# Side-chain substitutions in a minibinder against a cyanobacterial nucleotidyltransferase domain

The site on this nucleotidyltransferase domain-containing protein from Cyanophyceae posed a problem of mixed chemistry. Arginines projected from a helix, aspartates lay on and beside the strands, and exposed backbone groups ran among aromatic and aliphatic side chains. A helical minibinder of 64 residues had to accommodate both signs of charge while compensating for the water it displaced from polar groups.

Target sequence: MLKTATLTAECLQNMTDTIVSEVDPDKVILFGSHARGEANQQSDVDLLVVTTQPFGPQNSRRGMAARLGRSLSRFLIPTDILLYTTEEVEAWQGSRNHVITQAMKEGQVLYERSRSGQGSTASSLS

Starting binder sequence: SDEDDYYFLLGLARRIAKYVPKEYAESLVRQARDAERSGVSLYEFFKENLSPDIFRQIQVYLEN

All structures were generated by a model, and the effects on binding were predicted from those interfaces, not measured. Each mutant was made from and compared with the baseline, the best design up to that point. Substitutions always refer to the binder, which initially met the target mainly through helices 1 and 4.

## Y24E+I54L+Y61Q

Binder Y61, in helix 4, lay against target R61, A65 and L83 and hydrogen-bonded to the L83 backbone. Binder Y24 and I54 made no lasting target contact. According to the model, the three substitutions likely enhanced binding greatly, and this mutant became the baseline.

Binder Q61 kept the backbone bond and now rested on target L82, while E24 and L54 stayed out of contact. Binder Q59 and V60 gained contact with target W92, and the binder's E63 backbone bonded to target R61. The slimmer glutamine may have let helix 4 settle more favorably, although its contribution was not isolated.

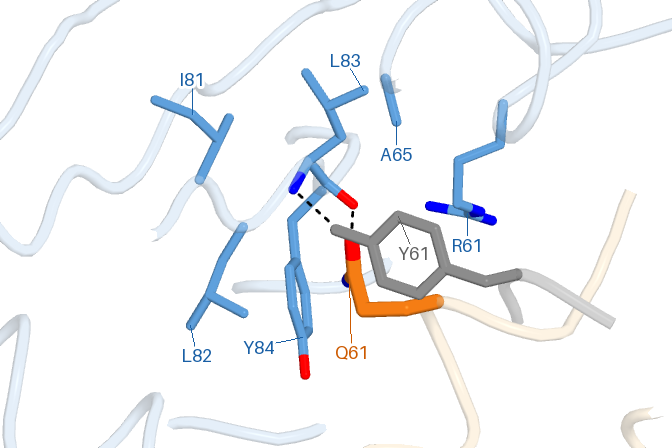
Y61Q near target R61, L82 and L83, with the old side chain gray, the new one orange and target residues blue. Only one of the repeated predictions is pictured each time, with dashes for its possible hydrogen bonds; the discussion ignores those that don't recur across predictions.

## E36P+R56K+Q61R

Binder E36 formed a salt bridge with target R62, R56 bonded to the backbone of target R96 and N97, and Q61 to that of target L83. The binding prediction for this mutant was a large loss. No reliable bound arrangement emerged. Proline could have disrupted helix 2, and the new arginine could have been repelled by target R61.

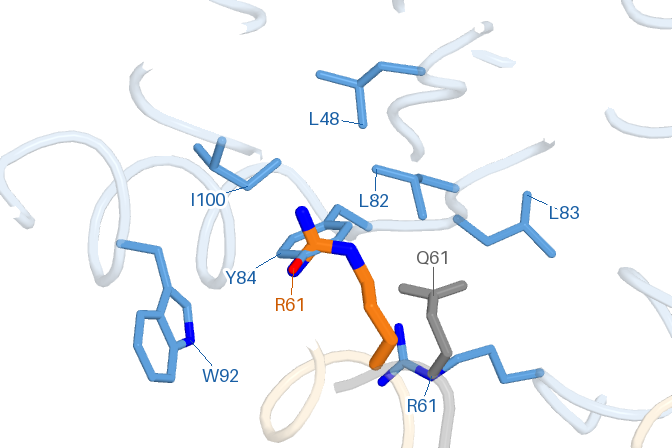
Q61R, overlaid on the earlier design's pose, near target R61, L82, L83 and Y84.

## F8E+K18N+Q57S

Binder F8 lay against target R62, K18 paired with target D44 and D46, and Q57 bonded to the backbone of target N97 and V99. The model indicated severely impaired binding. It could not place the mutant with confidence, perhaps because an aromatic surface, a positive charge and the reach of glutamine were removed together.

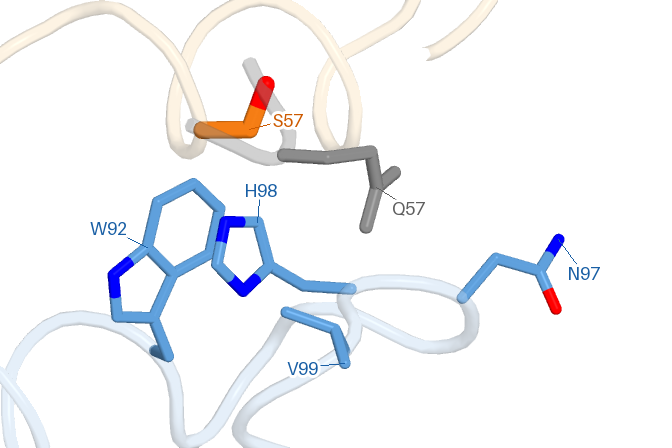
Q57S beside target W92, N97, H98 and V99.

## K18H+Y19L+V60I

Binder K18 bridged target D44 and D46, Y19 grazed target V99, and V60 sat against target Y84 and W92. Judging by the model, these substitutions likely weakened binding greatly.

Binder H18 made hydrogen bonds in place of salt bridges, L19 had no steady partner, and I60 retained valine's contacts. The bond from binder Q61 to target L83 also disappeared. Histidine, being mostly neutral, was probably a poorer match for clustered aspartates.

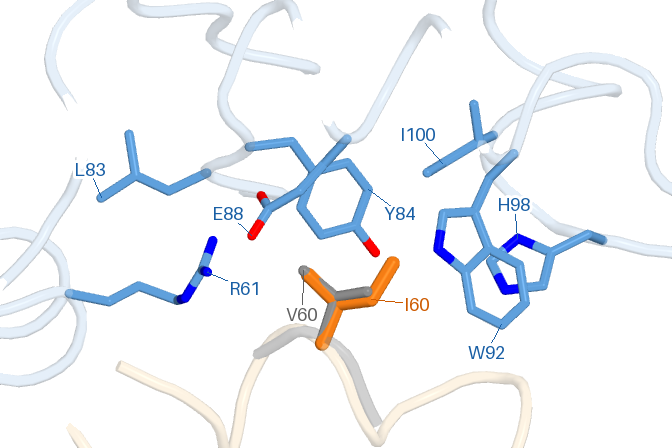
V60I among target R61, Y84, E88 and W92.

## R56A+Q57E+E63L

Binder R56 and Q57 bonded to the backbone of the target loop spanning R96 to V99, while binder E63 lay near the like-charged target E88. The computed verdict on binding was a loss.

Binder A56 kept only its backbone bond to target H98, and E57 bonded to target V99 but no longer to N97. Binder L63 removed the charge conflict, but any benefit was apparently outweighed by a looser hold on the loop.

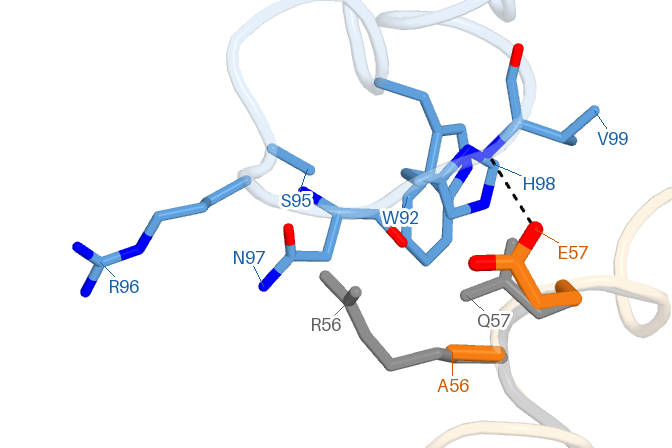
Q57E and R56A beside target R96, N97, H98 and V99.

## E3D+Y7R+F8L

In helix 1, binder E3 touched target R70, Y7 covered target A66, G69 and R70, and F8 met target R62. The prediction was for strongly impaired binding.

Binder D3 scarcely reached target R70, whereas L8 still met target R62. Binder R7 added a bond to the target's G69 backbone but brought positive charge close to R70, a repulsion that may have contributed to the loss.

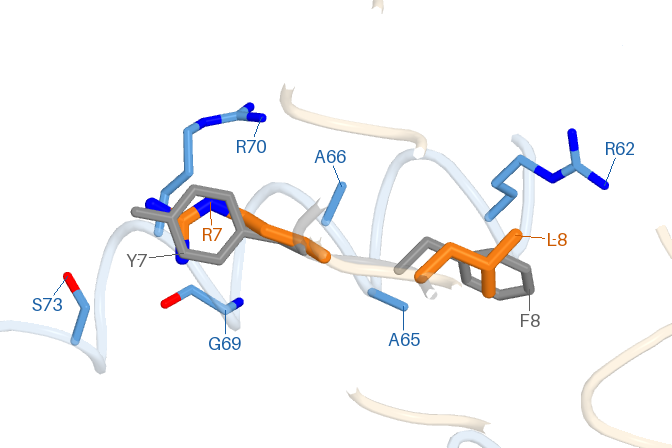
Y7R and F8L facing target R62, A66, G69 and R70.

## R14V+E36D+Q59M

Binder R14 rested on target P78, E36 paired with target R62, and Q59 lay against target W92. The model suggested that binding was likely much diminished. With no dependable pose, contacts could not explain the result, although valine and aspartate both offered less reach than the residues they replaced.

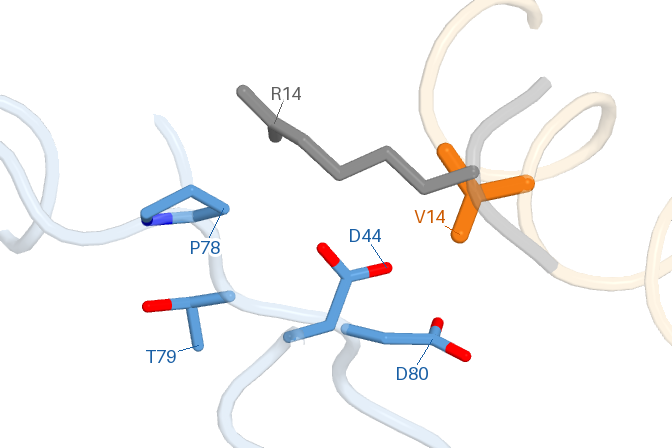
R14V near target D44, P78, T79 and D80.

## F8M+Y19W+L42F

Binder F8 leaned on target R62, while Y19 and L42 only brushed target V99 and R62, respectively. The predicted effect on binding was a large loss.

Binder M8 and F42 kept their predecessors' contacts, and W19 made no persistent one. Elsewhere, binder E3 left target R70, Y7 left target A66, and Q61 lost its bond to target L83. The bulkier residues may have shifted the binder's helices.

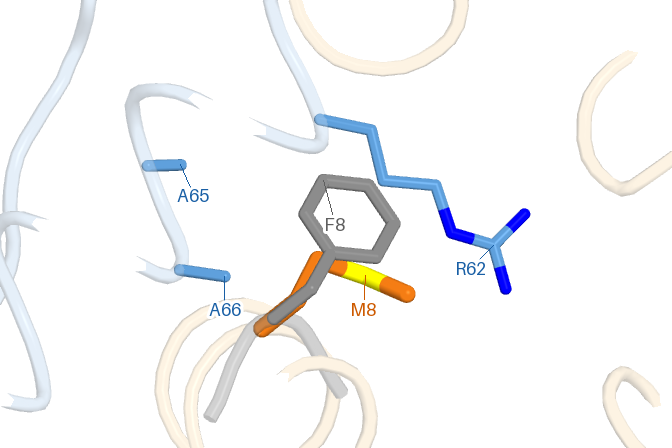
F8M beside target R62, A65 and A66.

## F8L+R15W+R56S

Binder R15 formed salt bridges with target D46 and D80, F8 contacted target R62, and R56 held the backbone of target R96 and N97. Modelling pointed to greatly impaired binding. The mutant's position was uncertain, but tryptophan could not supply arginine's charge, and serine was probably too short to reproduce the loop bonds.

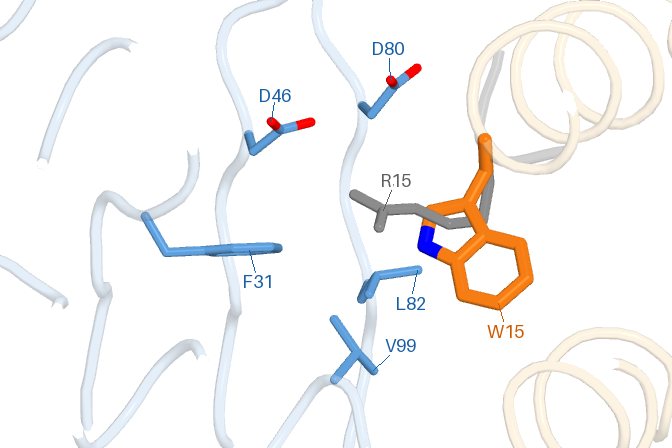
R15W among target F31, D46, D80 and L82.

## E3W+K18L+Q61I

Binder E3 met target R70, K18 paired with target D44 and D46, and Q61 engaged target L82 and L83. On the model's account, binding likely fell sharply.

Binder W3 only skimmed the target, L18 lost steady contact, and I61 lay against target R61 and Y84 without bonding to L83. Nonpolar side chains at binder positions 18 and 61 presumably left polar target groups unsatisfied.

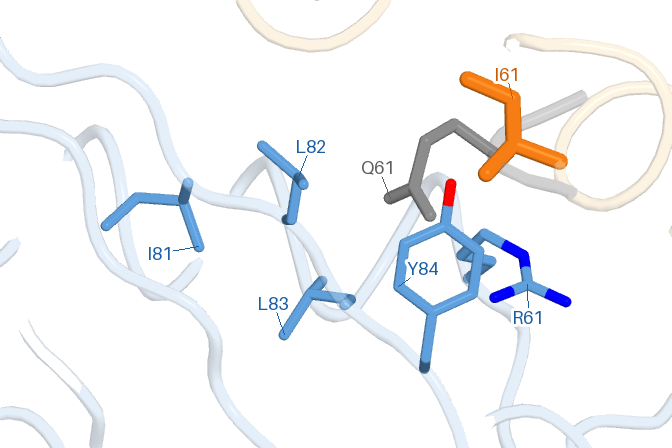
Q61I near target R61, L82, L83 and Y84.

## D4E+V60A+E63I

Binder D4 formed a salt bridge with target R70, V60 contacted target Y84 and W92, and the E63 backbone bonded to target R61. The modelled result was a loss of binding.

Binder E4 lost the salt bridge despite keeping its charge, and A60 no longer reached target W92. Binder I63 preserved the backbone bond. Side-chain length at position 4, bulk at position 60, or both may have mattered.

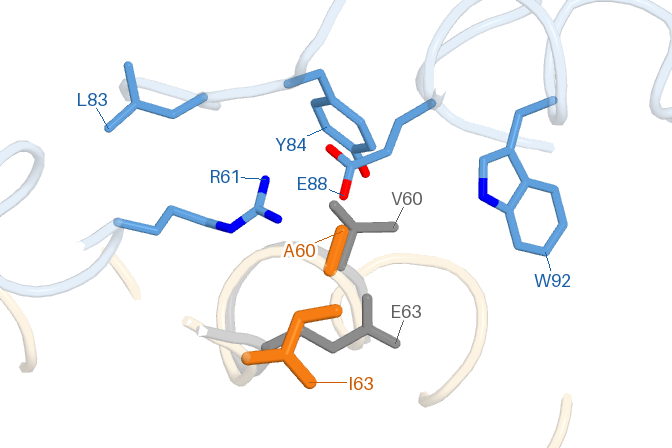
V60A and E63I near target R61, Y84, E88 and W92.

## R15F+E36Q+R56Q

Binder R15 paired with target D46 and D80, E36 paired with target R62, and R56 bonded to the target's R96 and N97 backbone. The calculation indicated heavily impaired binding. No trustworthy complex was obtained, plausibly because charged partners for both the acidic and the basic patch were neutralized at once.

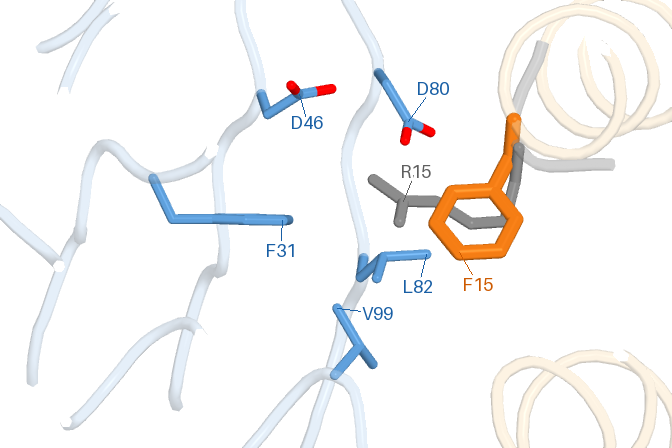
R15F among target F31, D46, D80 and L82.

## Y7Q+F8Q+Q61I

The rings of binder Y7 and F8 lay along the target helix between R62 and R70, and binder Q61 bonded to target L83. From the model's results, these substitutions likely reduced binding greatly. The binding geometry remained unresolved. The glutamines probably covered the helix less well than rings, and isoleucine's side chain could not form a hydrogen bond.

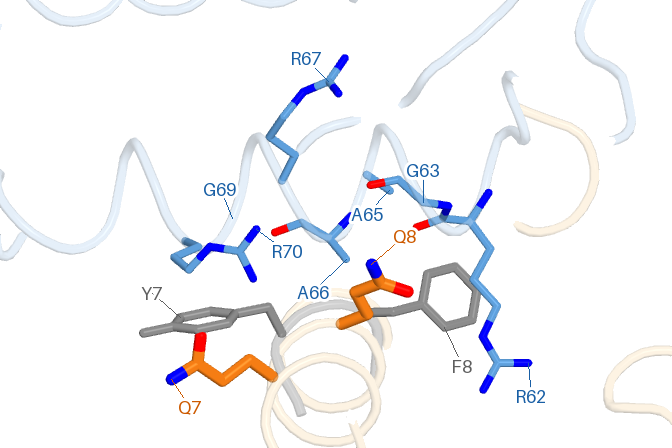
Y7Q and F8Q, overlaid on the earlier design's pose, along target R62, A66, G69 and R70.

## F8Y+E36D+Q57T

Binder F8 and E36 both engaged target R62, while Q57 bonded to the backbone of target N97 and V99. The binding forecast was a large loss.

Binder Y8 extended its contact to target A65 and A66, and D36 kept the salt bridge. However, binder T57 had no stable partner, and R56 lost its backbone bond to target H98. Detachment from this loop seemed the likeliest cause.

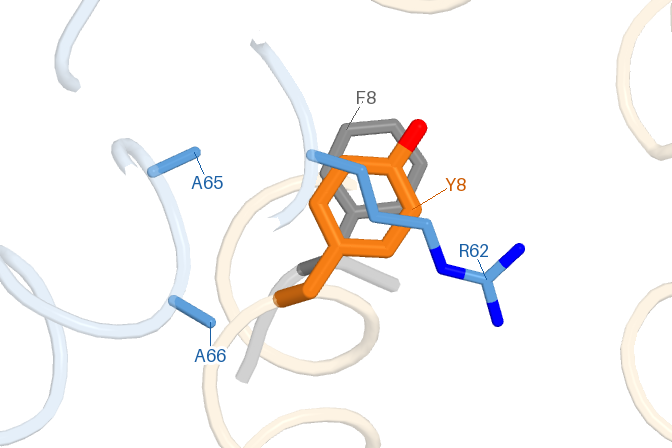
F8Y beside target R62, A65 and A66.

## K18H+Q57Y+Q61Y

Binder K18 paired with target D44 and D46, while Q57 and Q61 bonded to the target backbone at N97, V99 and L83. The model returned greatly impaired binding.

Binder H18 hydrogen-bonded to target D80, Y57 met target H98 and Y84, and Y61 retained the bond to target L83. Yet the salt bridges of binder positions 15 and 18 vanished, as did the loop bonds of position 57. The new ring contacts apparently could not compensate.

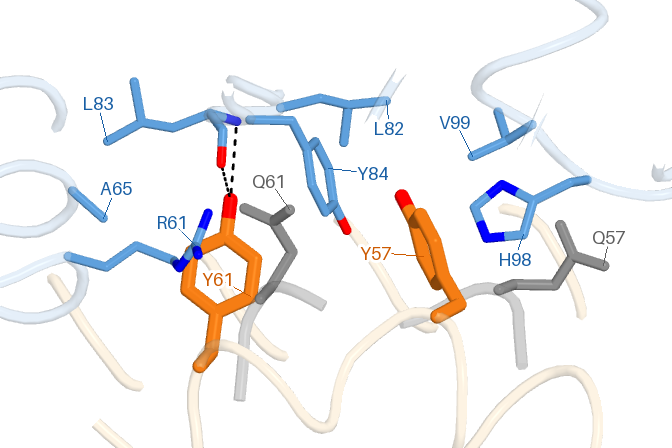
Q61Y and Q57Y near target R61, L83, Y84 and H98.

## K18R+Q57H+Q61N

Binder K18 served target D44 and D46, Q57 the target's N97 and V99 backbone, and Q61 target L82 and L83. According to the prediction, binding was likely far weaker.

Binder R18 paired with target D46 and D80, while binder R15 lost its bridge to D46, suggesting competition between the arginines. Binder H57 and N61 touched target H98 and R61, respectively, without the former backbone bonds. Asparagine's amide probably fell short of target L83.

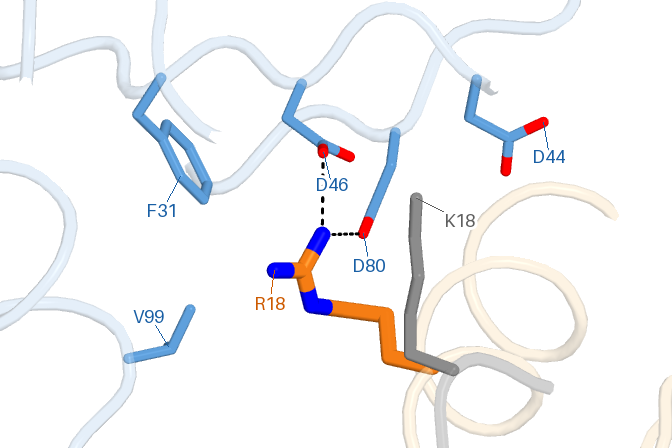
K18R among target F31, D44, D46 and D80.

## G11H+Q61E+N64F

Binder G11 lightly touched target D80, Q61 bonded to target L83, and N64 grazed target F55 and R61. The computed change in binding was a loss.

Binder F64 spread over target F55, G56 and P57, but H11 made only marginal contact and R15 lost its salt bridges. Binder E61 stayed on target L82 without bonding to L83, possibly because a carboxylate lacks the hydrogen-bond donor of an amide.

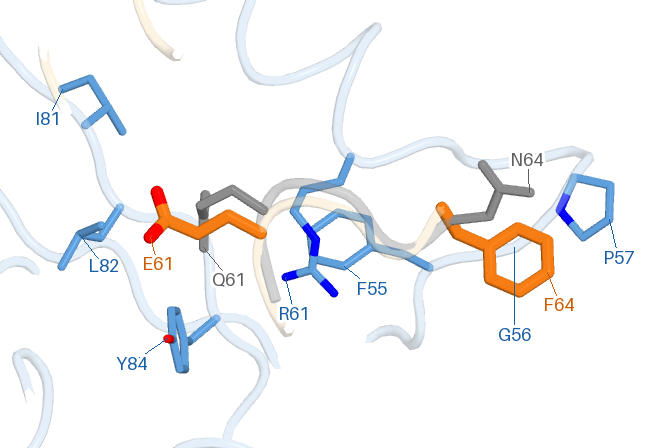
N64F and Q61E near target F55, G56, P57, R61 and L82.

## G11N+P21S+E63Q

Binder G11 scarcely met target D80, P21 sat in a loop without steady target contact, and E63 bonded through its backbone to target R61 while lying near E88. The model indicated improved binding, and this mutant became the baseline.

Binder N11 lay against target I81 and hydrogen-bonded to its backbone. Binder Q63 kept its bond without the like-charge pairing, and S21 remained out of contact. The added strand bond and the relief of repulsion were both plausible contributors, but neither was tested alone.

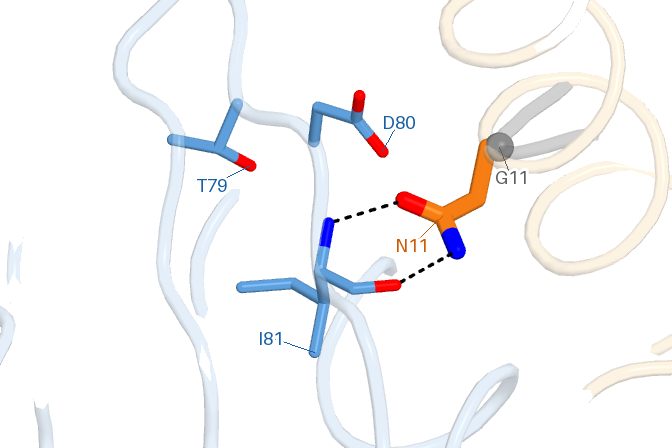
G11N beside target T79, D80 and I81.

## R14N+R15H+Q61Y

In the new baseline, binder R14 touched target P78 and bonded to the T79 backbone. Binder R15 paired with target D46 and D80 while contacting F31 and L82, and binder Q61 engaged target L82 and L83. By the model's estimate, the substitutions likely diminished binding greatly.

Binder N14 and Y61 kept the backbone bonds, but H15 retained only target L82, and Q59 left target W92. The lost salt bridges were a probable cause, and tyrosine may also have unsettled helix 4.

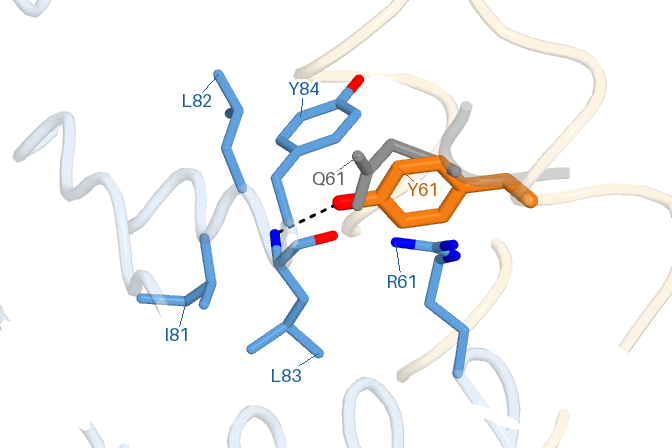
Q61Y near target R61, L82, L83 and Y84.

## The design carrying G11N+P21S+Y24E+I54L+Y61Q+E63Q

The best design overall combined Y24E+I54L+Y61Q with G11N+P21S+E63Q. It was predicted to bind far better than the starting design, and its interface was modelled with confidence.

Final binder sequence: SDEDDYYFLLNLARRIAKYVSKEEAESLVRQARDAERSGVSLYEFFKENLSPDLFRQIQVQLQN

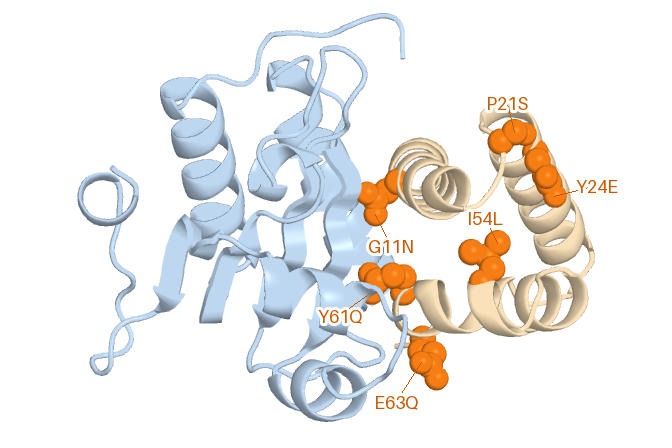
The final complex, with the target pale blue, the binder pale orange and side chains that differ from the start as orange spheres.

Because substitutions came in groups, preferences at single positions remained inferences. The predictions favored a binder whose charges complemented each patch: acidic E3 and D4 opposite target R70, D5 and E36 opposite target R62, and basic R15 and K18 opposite target D44, D46 and D80. They also favored aromatic binder residues at positions 7 and 8 along the target helix, and valine at position 60 against target Y84 and W92.

Exposed target backbone was best served, in the models, by polar side chains of suitable length. Binder N11 reached target I81, R14 reached target T79, R56 and Q57 held the target loop from R96 to V99, and Q61 bonded to target L83 while resting on L82. Neutral glutamine at binder position 63 appeared to suit the nearby target E88. The predictions argued against neutralizing binder positions 15 and 18, placing positive charge beside target arginines, and exchanging the glutamines at positions 57 and 61 for shorter, charged, aliphatic or aromatic residues.